# Minibinder design against a Clp R domain-containing protein

The target was a Clp R domain-containing protein from Actinomycetota.

Target sequence: MFERFTEGARQVVVLAQDEARKLCHHYIGTEHLLLGLLVEGRGPAAQVLDERGLRAADLRRRILLIVGGEGLDPEALATLGIDLDEVRRATESAFGPGALDSTGRKPPTGHIPFTPRAKKVLELSLREAQRLQHGSIGTGHILLGLIREGKGVAAKVLADVGCDLDGLRDDITRMIEPTTE

Starting binder: SSSEYYKEFHELLIDFLLENLVKAGKEFAGSDDDDDEEARALFDEVFDLYDKVWEEFDRFMNQ

The two are predicted to dock like this:
């Protein structure tokens, strides 16, 4: 039976809020938990992701394309798409300076709530530790929870970079699964 | 500074959240059902408490 989250797993959750704040998002989504795994940098989840060449800066850029794209007119981007300065200029004329500096206007202060899918990831992390009969919930279990949730922005980003989720699940499971007793 | 109070409080409240998620998880030790409505309700209660404590802290800091 698991007893606690590891220090690494705790740091992932703290860093996920920091990443959401840096991106000016008013929620902590699955994508921010994924960023937290990479930025934390030390646990088994970071090792597996690093071996696949995943970098936090690239993932942030891809997250902004997915989330920011939903906030921007796709036809406007296609029309002006190569010249992002023109899109920024038009948007700032309509909505004020700095409207496109991130996906939001200003970094949120104070409380940033978890999305339902991010809450599910944390629940599934506990279930993965239970399934594997591990005494603690580590960064590897958070990664397994992300994969098992499977439908959020984190899963889409992983698919977009060519990450086979089944293969990723196998790799992290092998790294954290104890040998047979 | 207020920024340092927010950071310190956030880290403490994350500890509180994670400890209570562990307690909730132990209640479902025999269940594999991802869609277990009773389990979801208990986890939702933990997250709701986390949100409420944060909201009270925000009110205190913005007096």
């Amino acid at each position: 039976m698991f007893e606690r989250f590891t220090e690494g797993a705790r740091q992932v959750v703290v860093l996920a809020q920091d990443e959401a704040r840096k991106l000016c998002h008013h929620y902590i989504g699955t994508e921010h938990l994924l960023l937290g795994l990479l930025v934390e940098g030390r646990g088994p989840a970071a090792q597996v992701l690093d071996e696949r060449g995943l970098r936090a800066a690239d993932l942030r850029r891809r997250i902004l394309l997915i989330v920011g794209g939903e906030g921007l007119d796709p036809e406007a981007l296609a029309t002006l798409g190569i010249d992002l300065d023109e899109v920024r200029r038009a948007t700032e004329s309509a909505f004020g300076p700095g409207a496109l500096d991130s996906t939001g206007r200003k970094p949120p202060t104070g409380h940033i709530p978890f999305t339902p899918r991010a809450k599910k990831v944390l629940e599934l992390s506990l279930r993965e530790a239970q399934r594997l009969q591990h005494g603690s919930i580590g960064t590897g279990h958070i990664l397994l929870g992300l994969i098992r949730e499977g439908k959020g922005v984190a899963a889409k980003v992983l698919a977009d970079v060519g990450c086979d989720l089944d293969g990723l699940r196998d790799d992290i499971t092998r790294m954290i699964e104890p040998t047979t007793e | 500074s207020s920024s340092e109070y927010y950071k310190e409080f956030h880290e403490l409240l994350i500890d509180f959240l994670l400890e209570n998620l562990v307690k909730a998880g132990k209640e479902f030790a025999g269940s594999d059902d991802d869609d277990d409505e009773e389990a979801r309700a208990l986890f939702d209660e933990v997250f709701d408490l986390y949100d409420k404590v944060w909201e009270e802290f925000d009110r205190f800091m913005n007096q």

All structures and binding outcomes here were predicted by computation, with no measurements behind them.

## 1. H10R and F47W

The binder's His10 lay against the target's Val14 and hydrogen-bonded to Gln17, while its Phe47 rested on the target's Phe114, Lys119 and Leu122. Computed binding went up, and this candidate became the incumbent, the design carried forward. Arg10 kept the Gln17 bond and added a salt bridge to Asp18; Trp47 covered the same patch as before and hydrogen-bonded to Glu123. Either new polar contact could have helped.

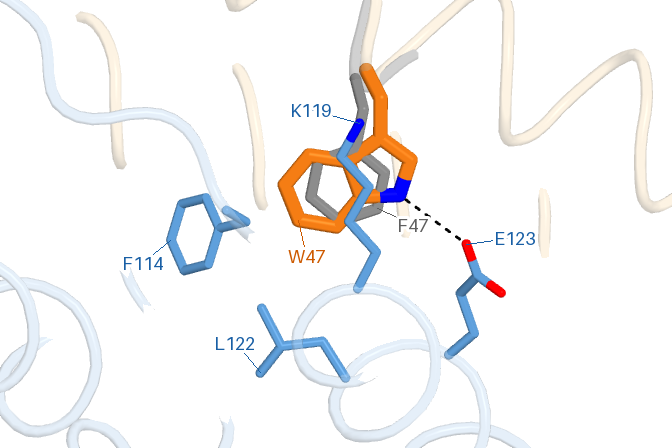
F47W beside the target's Phe114, Lys119, Leu122 and Glu123, with the old side chain gray, the new one orange and target residues blue. In every panel, a dashed line is a polar contact in that particular model; some don't hold up in repeat predictions, and the text doesn't count them.

## 2. R10H, L18W, V22A and D35Q

Binder Arg10 held target Gln17 and Asp18, Leu18 met target Phe5 and Arg10, Val22 covered target Phe2 through Phe5, and Asp35 paired with target Lys120. The candidate scored far below the incumbent. The Asp18 and Lys120 salt bridges vanished, Ala22 reached only Phe2, and bulky Trp18 lay against Phe5, Val13 and Leu122. Lost charge pairs and altered packing probably shared the blame.

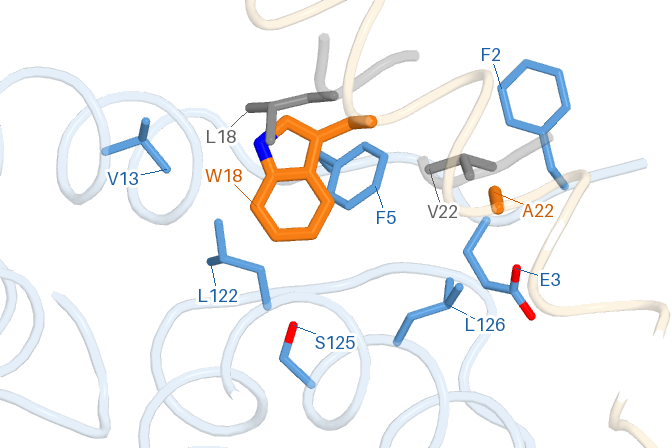
L18W and V22A among target residues including Phe2, Phe5, Val13 and Leu122.

## 3. F28H and R40Q

The binder's Phe28 grazed target Arg127, and its Arg40 paired with Glu123 while sitting near the like-charged Lys120. The changes were predicted to be harmless, but no improvement, so the incumbent stayed. His28 made no lasting contact, and Gln40 hydrogen-bonded to both Lys120 and Glu123. Giving up an attraction and a repulsion together may have evened out.

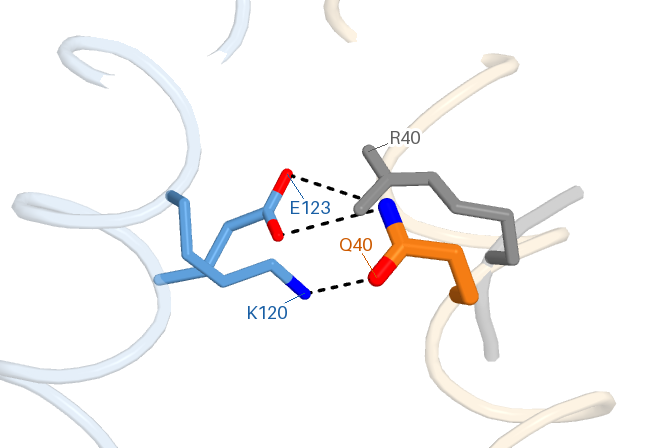
R40Q next to the target's Lys120 and Glu123.

## 4. E8A, I14T, G25A and A39V

Binder Ile14 sat on target Val13 and Val14, and Gly25 skimmed Phe2 and Leu126; Glu8 and Ala39 had no regular partners. Computed binding held about level, and nothing was kept. Thr14 retained both valines and bonded to target Gln17, while Ala25 settled against Phe2 and Leu126. The binder's Arg10 lost its own Gln17 bond, perhaps offsetting these gains.

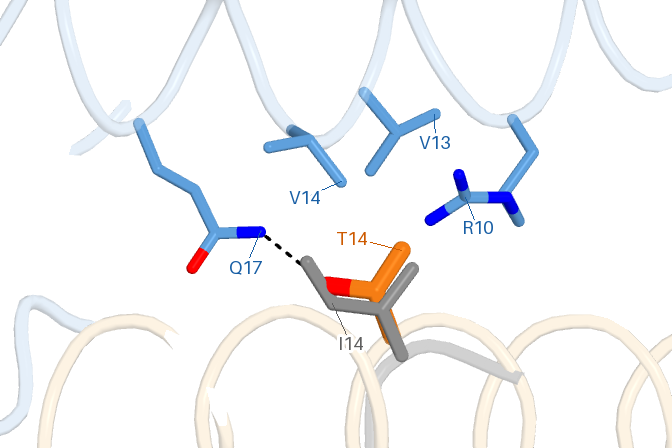
I14T with the target's Arg10, Val13, Val14 and Gln17.

## 5. D15A and E37P

The binder's Asp15 formed a salt bridge with target Arg10, whereas Glu37 stood clear of the target. The predicted effect was positive, making this the new incumbent. Ala15 only brushed that arginine, Pro37 made no contact, and binder Leu18 gained target Val13. Alanine favors helices and proline can suit a helix's first turn, so a steadier binder may have outweighed the lost salt bridge.

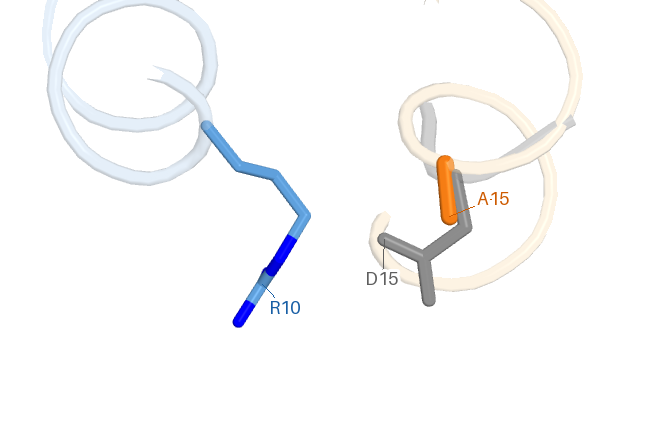
D15A beside the target's Arg10.

## 6. R10L, L18V, D33E and D35R

Binder Arg10 engaged target Gln17 and Asp18, and Leu18 nestled against target Phe5, Arg10 and Val13. In the binder's loop, Asp33 had a backbone hydrogen bond to Arg127 and Asp35 paired with Lys120. Computed binding fell sharply. The candidate could not be placed reliably, leaving its contacts unknown. Leucine cannot pair with Asp18, valine has less reach than leucine, and Arg35 might have repelled Lys120.

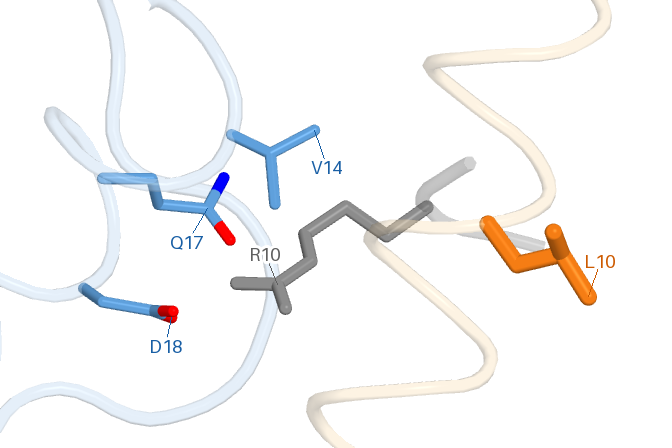
R10L, laid onto the earlier design's pose, near target Val14, Gln17 and Asp18.

## 7. L17M and W47Q

The binder's Leu17 lightly touched target Phe114, while Trp47 spanned Phe114, Lys119 and Leu122 and bonded to Glu123. These changes were predicted to weaken binding greatly, and no trustworthy pose emerged. Replacing a broad aromatic ring with a smaller polar side chain seemed the likelier cause, though Met17 was not tested alone.

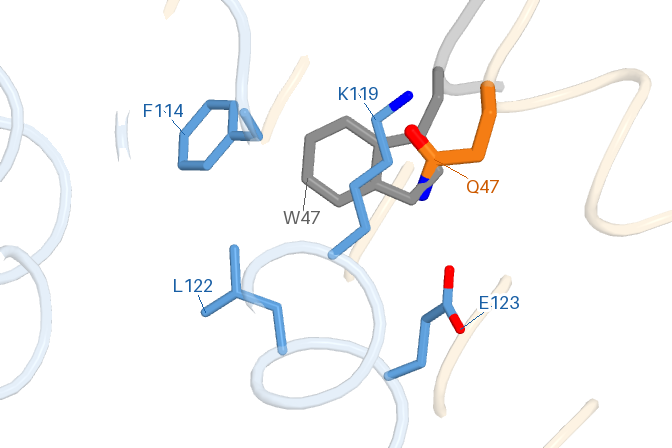
W47Q, laid onto the earlier design's pose, with target Phe114, Lys119, Leu122 and Glu123.

## 8. R10F and L17F

Binder Arg10 made polar contacts with target Gln17 and Asp18, and Leu17 sat at the edge of target Phe114. The pair was predicted to be harmful. Phe10 lay on Val14 and Gln17 without either polar bond, and Phe17 found no partner. Added hydrophobic bulk apparently did not replace what the arginine had supplied.

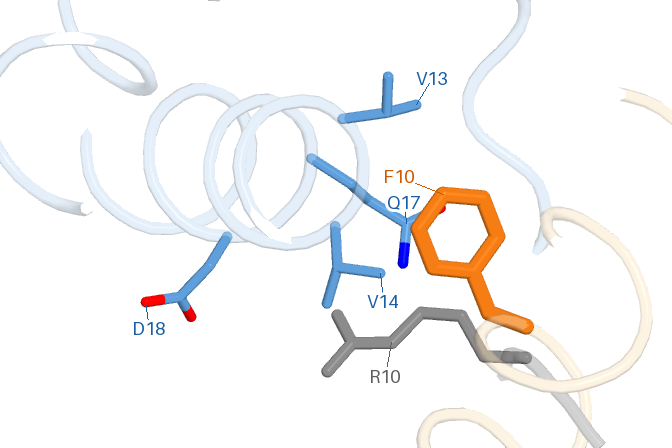
R10F near the target's Val13, Val14, Gln17 and Asp18.

## 9. L17V and V22A

The binder's Leu17 grazed target Phe114, and Val22 filled a spot against target Phe2, Glu3, Arg4 and Phe5. The predicted effect was strongly negative. Val17 lost touch with the target, Ala22 kept only the two phenylalanines, and binder Lys26 lost its salt bridge to Glu3. The smaller side chains probably loosened the first helix's fit.

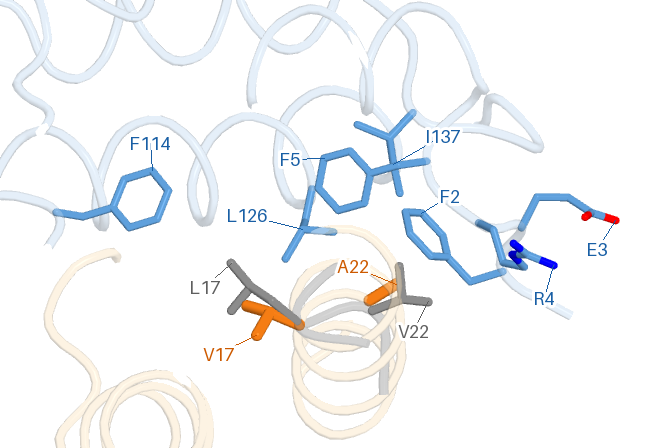
V22A and L17V with target residues including Phe2, Glu3, Arg4, Phe5 and Phe114.

## 10. D34E and D35L

Binder Asp34 paired with target Arg127 and Arg148, touched Leu124 and made a backbone hydrogen bond to Lys120, which was also Asp35's salt-bridge partner. The candidate scored below the incumbent. Glu34 merely brushed Lys120, and Leu35 made no persistent contact. Since glutamate kept the charge but lost the partners, side-chain length may have mattered at this basic patch too.

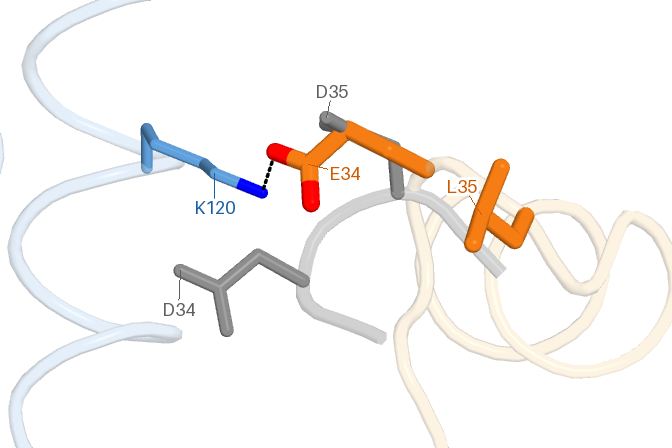
D34E and D35L near target Lys120, with the old binder laid onto the new pose.

## 11. A15F and F43Y

The binder's Ala15 just reached target Arg10, and Phe43 lay across target Glu123 and Leu126. Computed binding went down. Tyr43 kept the same partners, while Phe15 pressed against target Arg10, which lost its salt bridge to binder Glu11. Crowding by the new ring may have been responsible, although binder Asp34 also lost its pairing with Arg127.

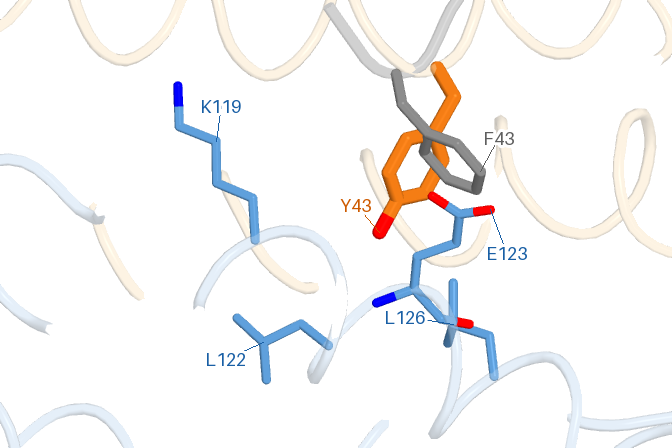
F43Y beside the target's Lys119, Leu122, Glu123 and Leu126.

## 12. Y5R, L13S, I14T and F43Y

Binder Tyr5 and Leu13 had no lasting target contacts; Ile14 rested on target Val13 and Val14, and Phe43 on Glu123 and Leu126. The set was predicted to strengthen binding and became the incumbent. Thr14 added a hydrogen bond to Gln17, Tyr43 kept its neighbors, and Arg5 and Ser13 stayed off the interface. Binder Glu11 also bonded to target Gln11. These polar contacts may have helped, but I14T and F43Y had each appeared earlier without a gain, so no single change earned the credit.

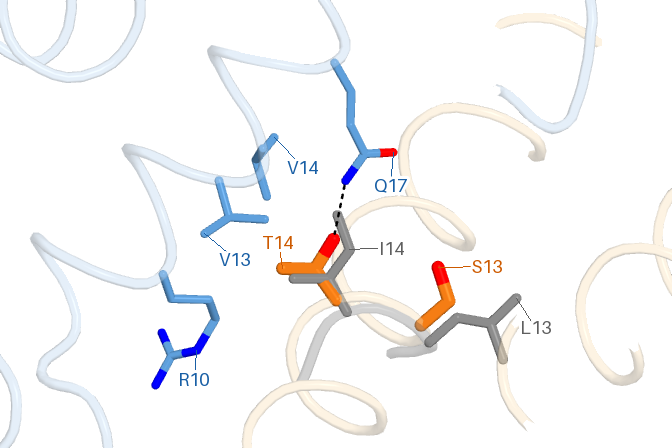
I14T and L13S with the target's Arg10, Val13, Val14 and Gln17.

## 13. F16T and F28Y

The binder's Phe16 had no regular target partner, and Phe28 made a backbone hydrogen bond to target Arg127. This candidate scored well below the incumbent, by a large margin. The binder shifted, and neither new residue held the target. The contacts did not explain so large a drop; Phe16 may have supported the binder's own fold.

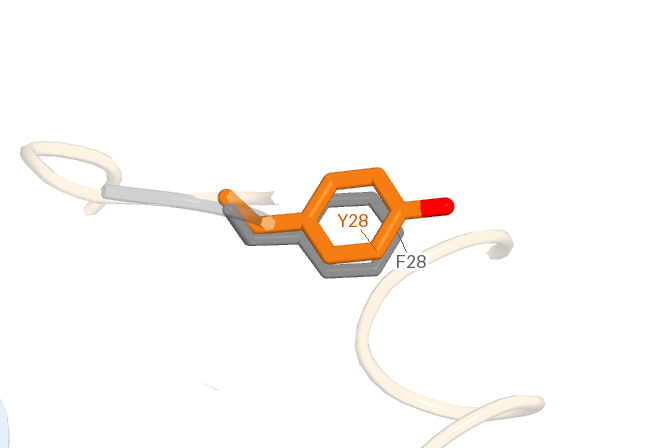
F28Y, with no target residue close enough to be drawn.

## 14. L18A, S31A, D32R and Y50L

Binder Leu18 sat among target Phe5, Arg10 and Val13, and Tyr50 lay on His111 and Phe114. The binder's Ser31 and Asp32 each had a backbone hydrogen bond to target Arg127. The changes were predicted to be very harmful, and the binder's placement became uncertain. Shrinking two packing residues and putting a positive charge near Arg127 were both plausible causes.

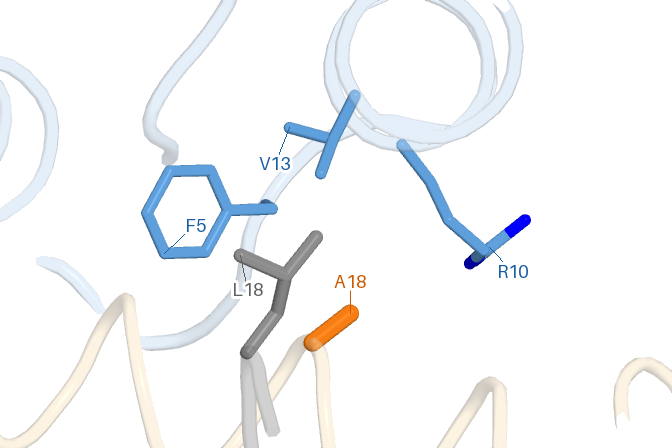
L18A, laid onto the earlier design's pose, near target Phe5, Arg10 and Val13.

## 15. D32E and R40Q

Binder Asp32 had its backbone bond to target Arg127, and Arg40 paired with Glu123 close to Lys120. Computed binding was essentially unchanged, and the incumbent stayed. Glu32 only grazed Arg127, but binder Asp33 took up a backbone bond to it, and Gln40 bonded to Lys120. The loop seemed able to trade one contact for another.

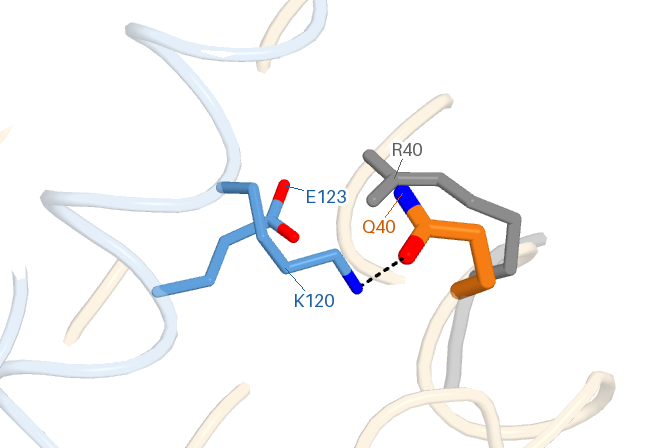
R40Q with the target's Lys120 and Glu123.

## 16. S31I and R40Q

The binder's Ser31 made a backbone hydrogen bond to target Arg127, while Arg40 lay near Lys120 and paired with Glu123. Computed binding dropped steeply. The pose moved, both new residues were out of contact, and binder Tyr6 left target Thr109 and Gly110. R40Q had been tolerated in two other candidates, which suggested that bulky, branched Ile31 disturbed the loop.

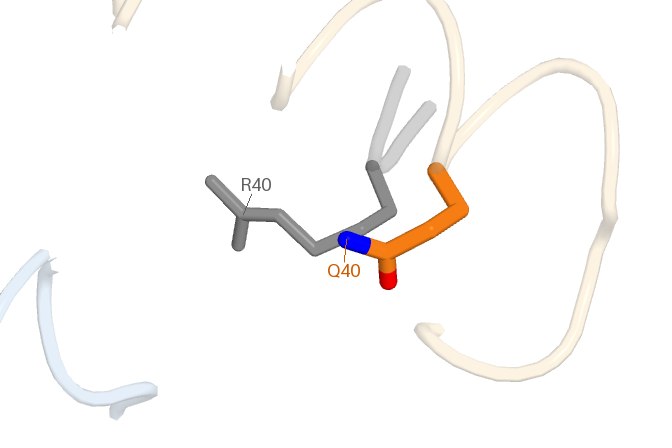
R40Q, with the old binder laid onto the new pose and no target residue near enough to be drawn.

## The final design and the target's preferences

Candidate 12 was the best overall, scoring far above the start with a confidently predicted interface. It carried Y5R, H10R, L13S, I14T, D15A, E37P, F43Y and F47W.

Final binder: SSSERYKEFRELSTAFLLENLVKAGKEFAGSDDDDDPEARALYDEVWDLYDKVWEEFDRFMNQ

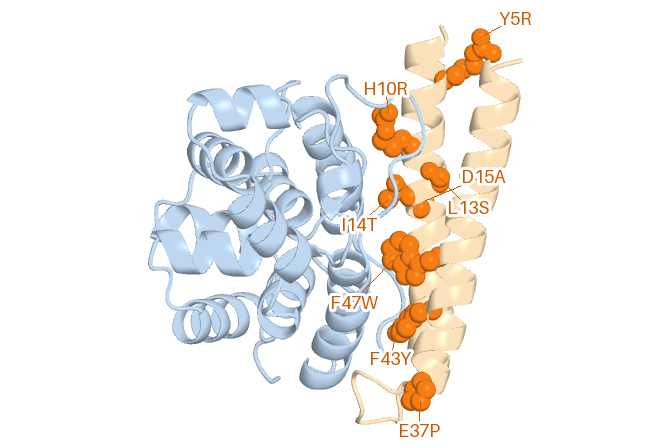
The final complex, with the target pale blue, the binder pale orange and side chains that differ from the start as orange spheres.

On the binder's first helix, the predictions favored mid-sized hydrophobic side chains: Leu17 by target Phe114, Leu18 against Phe5 and Val13, and Val22 against the target's N-terminus, where Lys26 paired with Glu3. Near target Gln17, they favored arginine at binder position 10 and accepted threonine at 14, although the arginine's Asp18 salt bridge was absent from the final model.

On the second helix, they favored aromatics: Trp47 over target Phe114, Lys119 and Leu122, flanked by Tyr50 and a ring at 43. Binder Trp54, Asp51 and Asp58 met target His111 but were never varied. In the loop, they favored aspartates at 34 and 35, facing target Lys120, Arg127 and Arg148, and a small residue at 31.

The predictions argued against resizing binder Leu18, shrinking Val22 or Trp47, putting hydrophobic residues at 10, and bringing positive charge or hydrophobic bulk into the acidic loop. Because every candidate combined changes, these preferences remained inferences.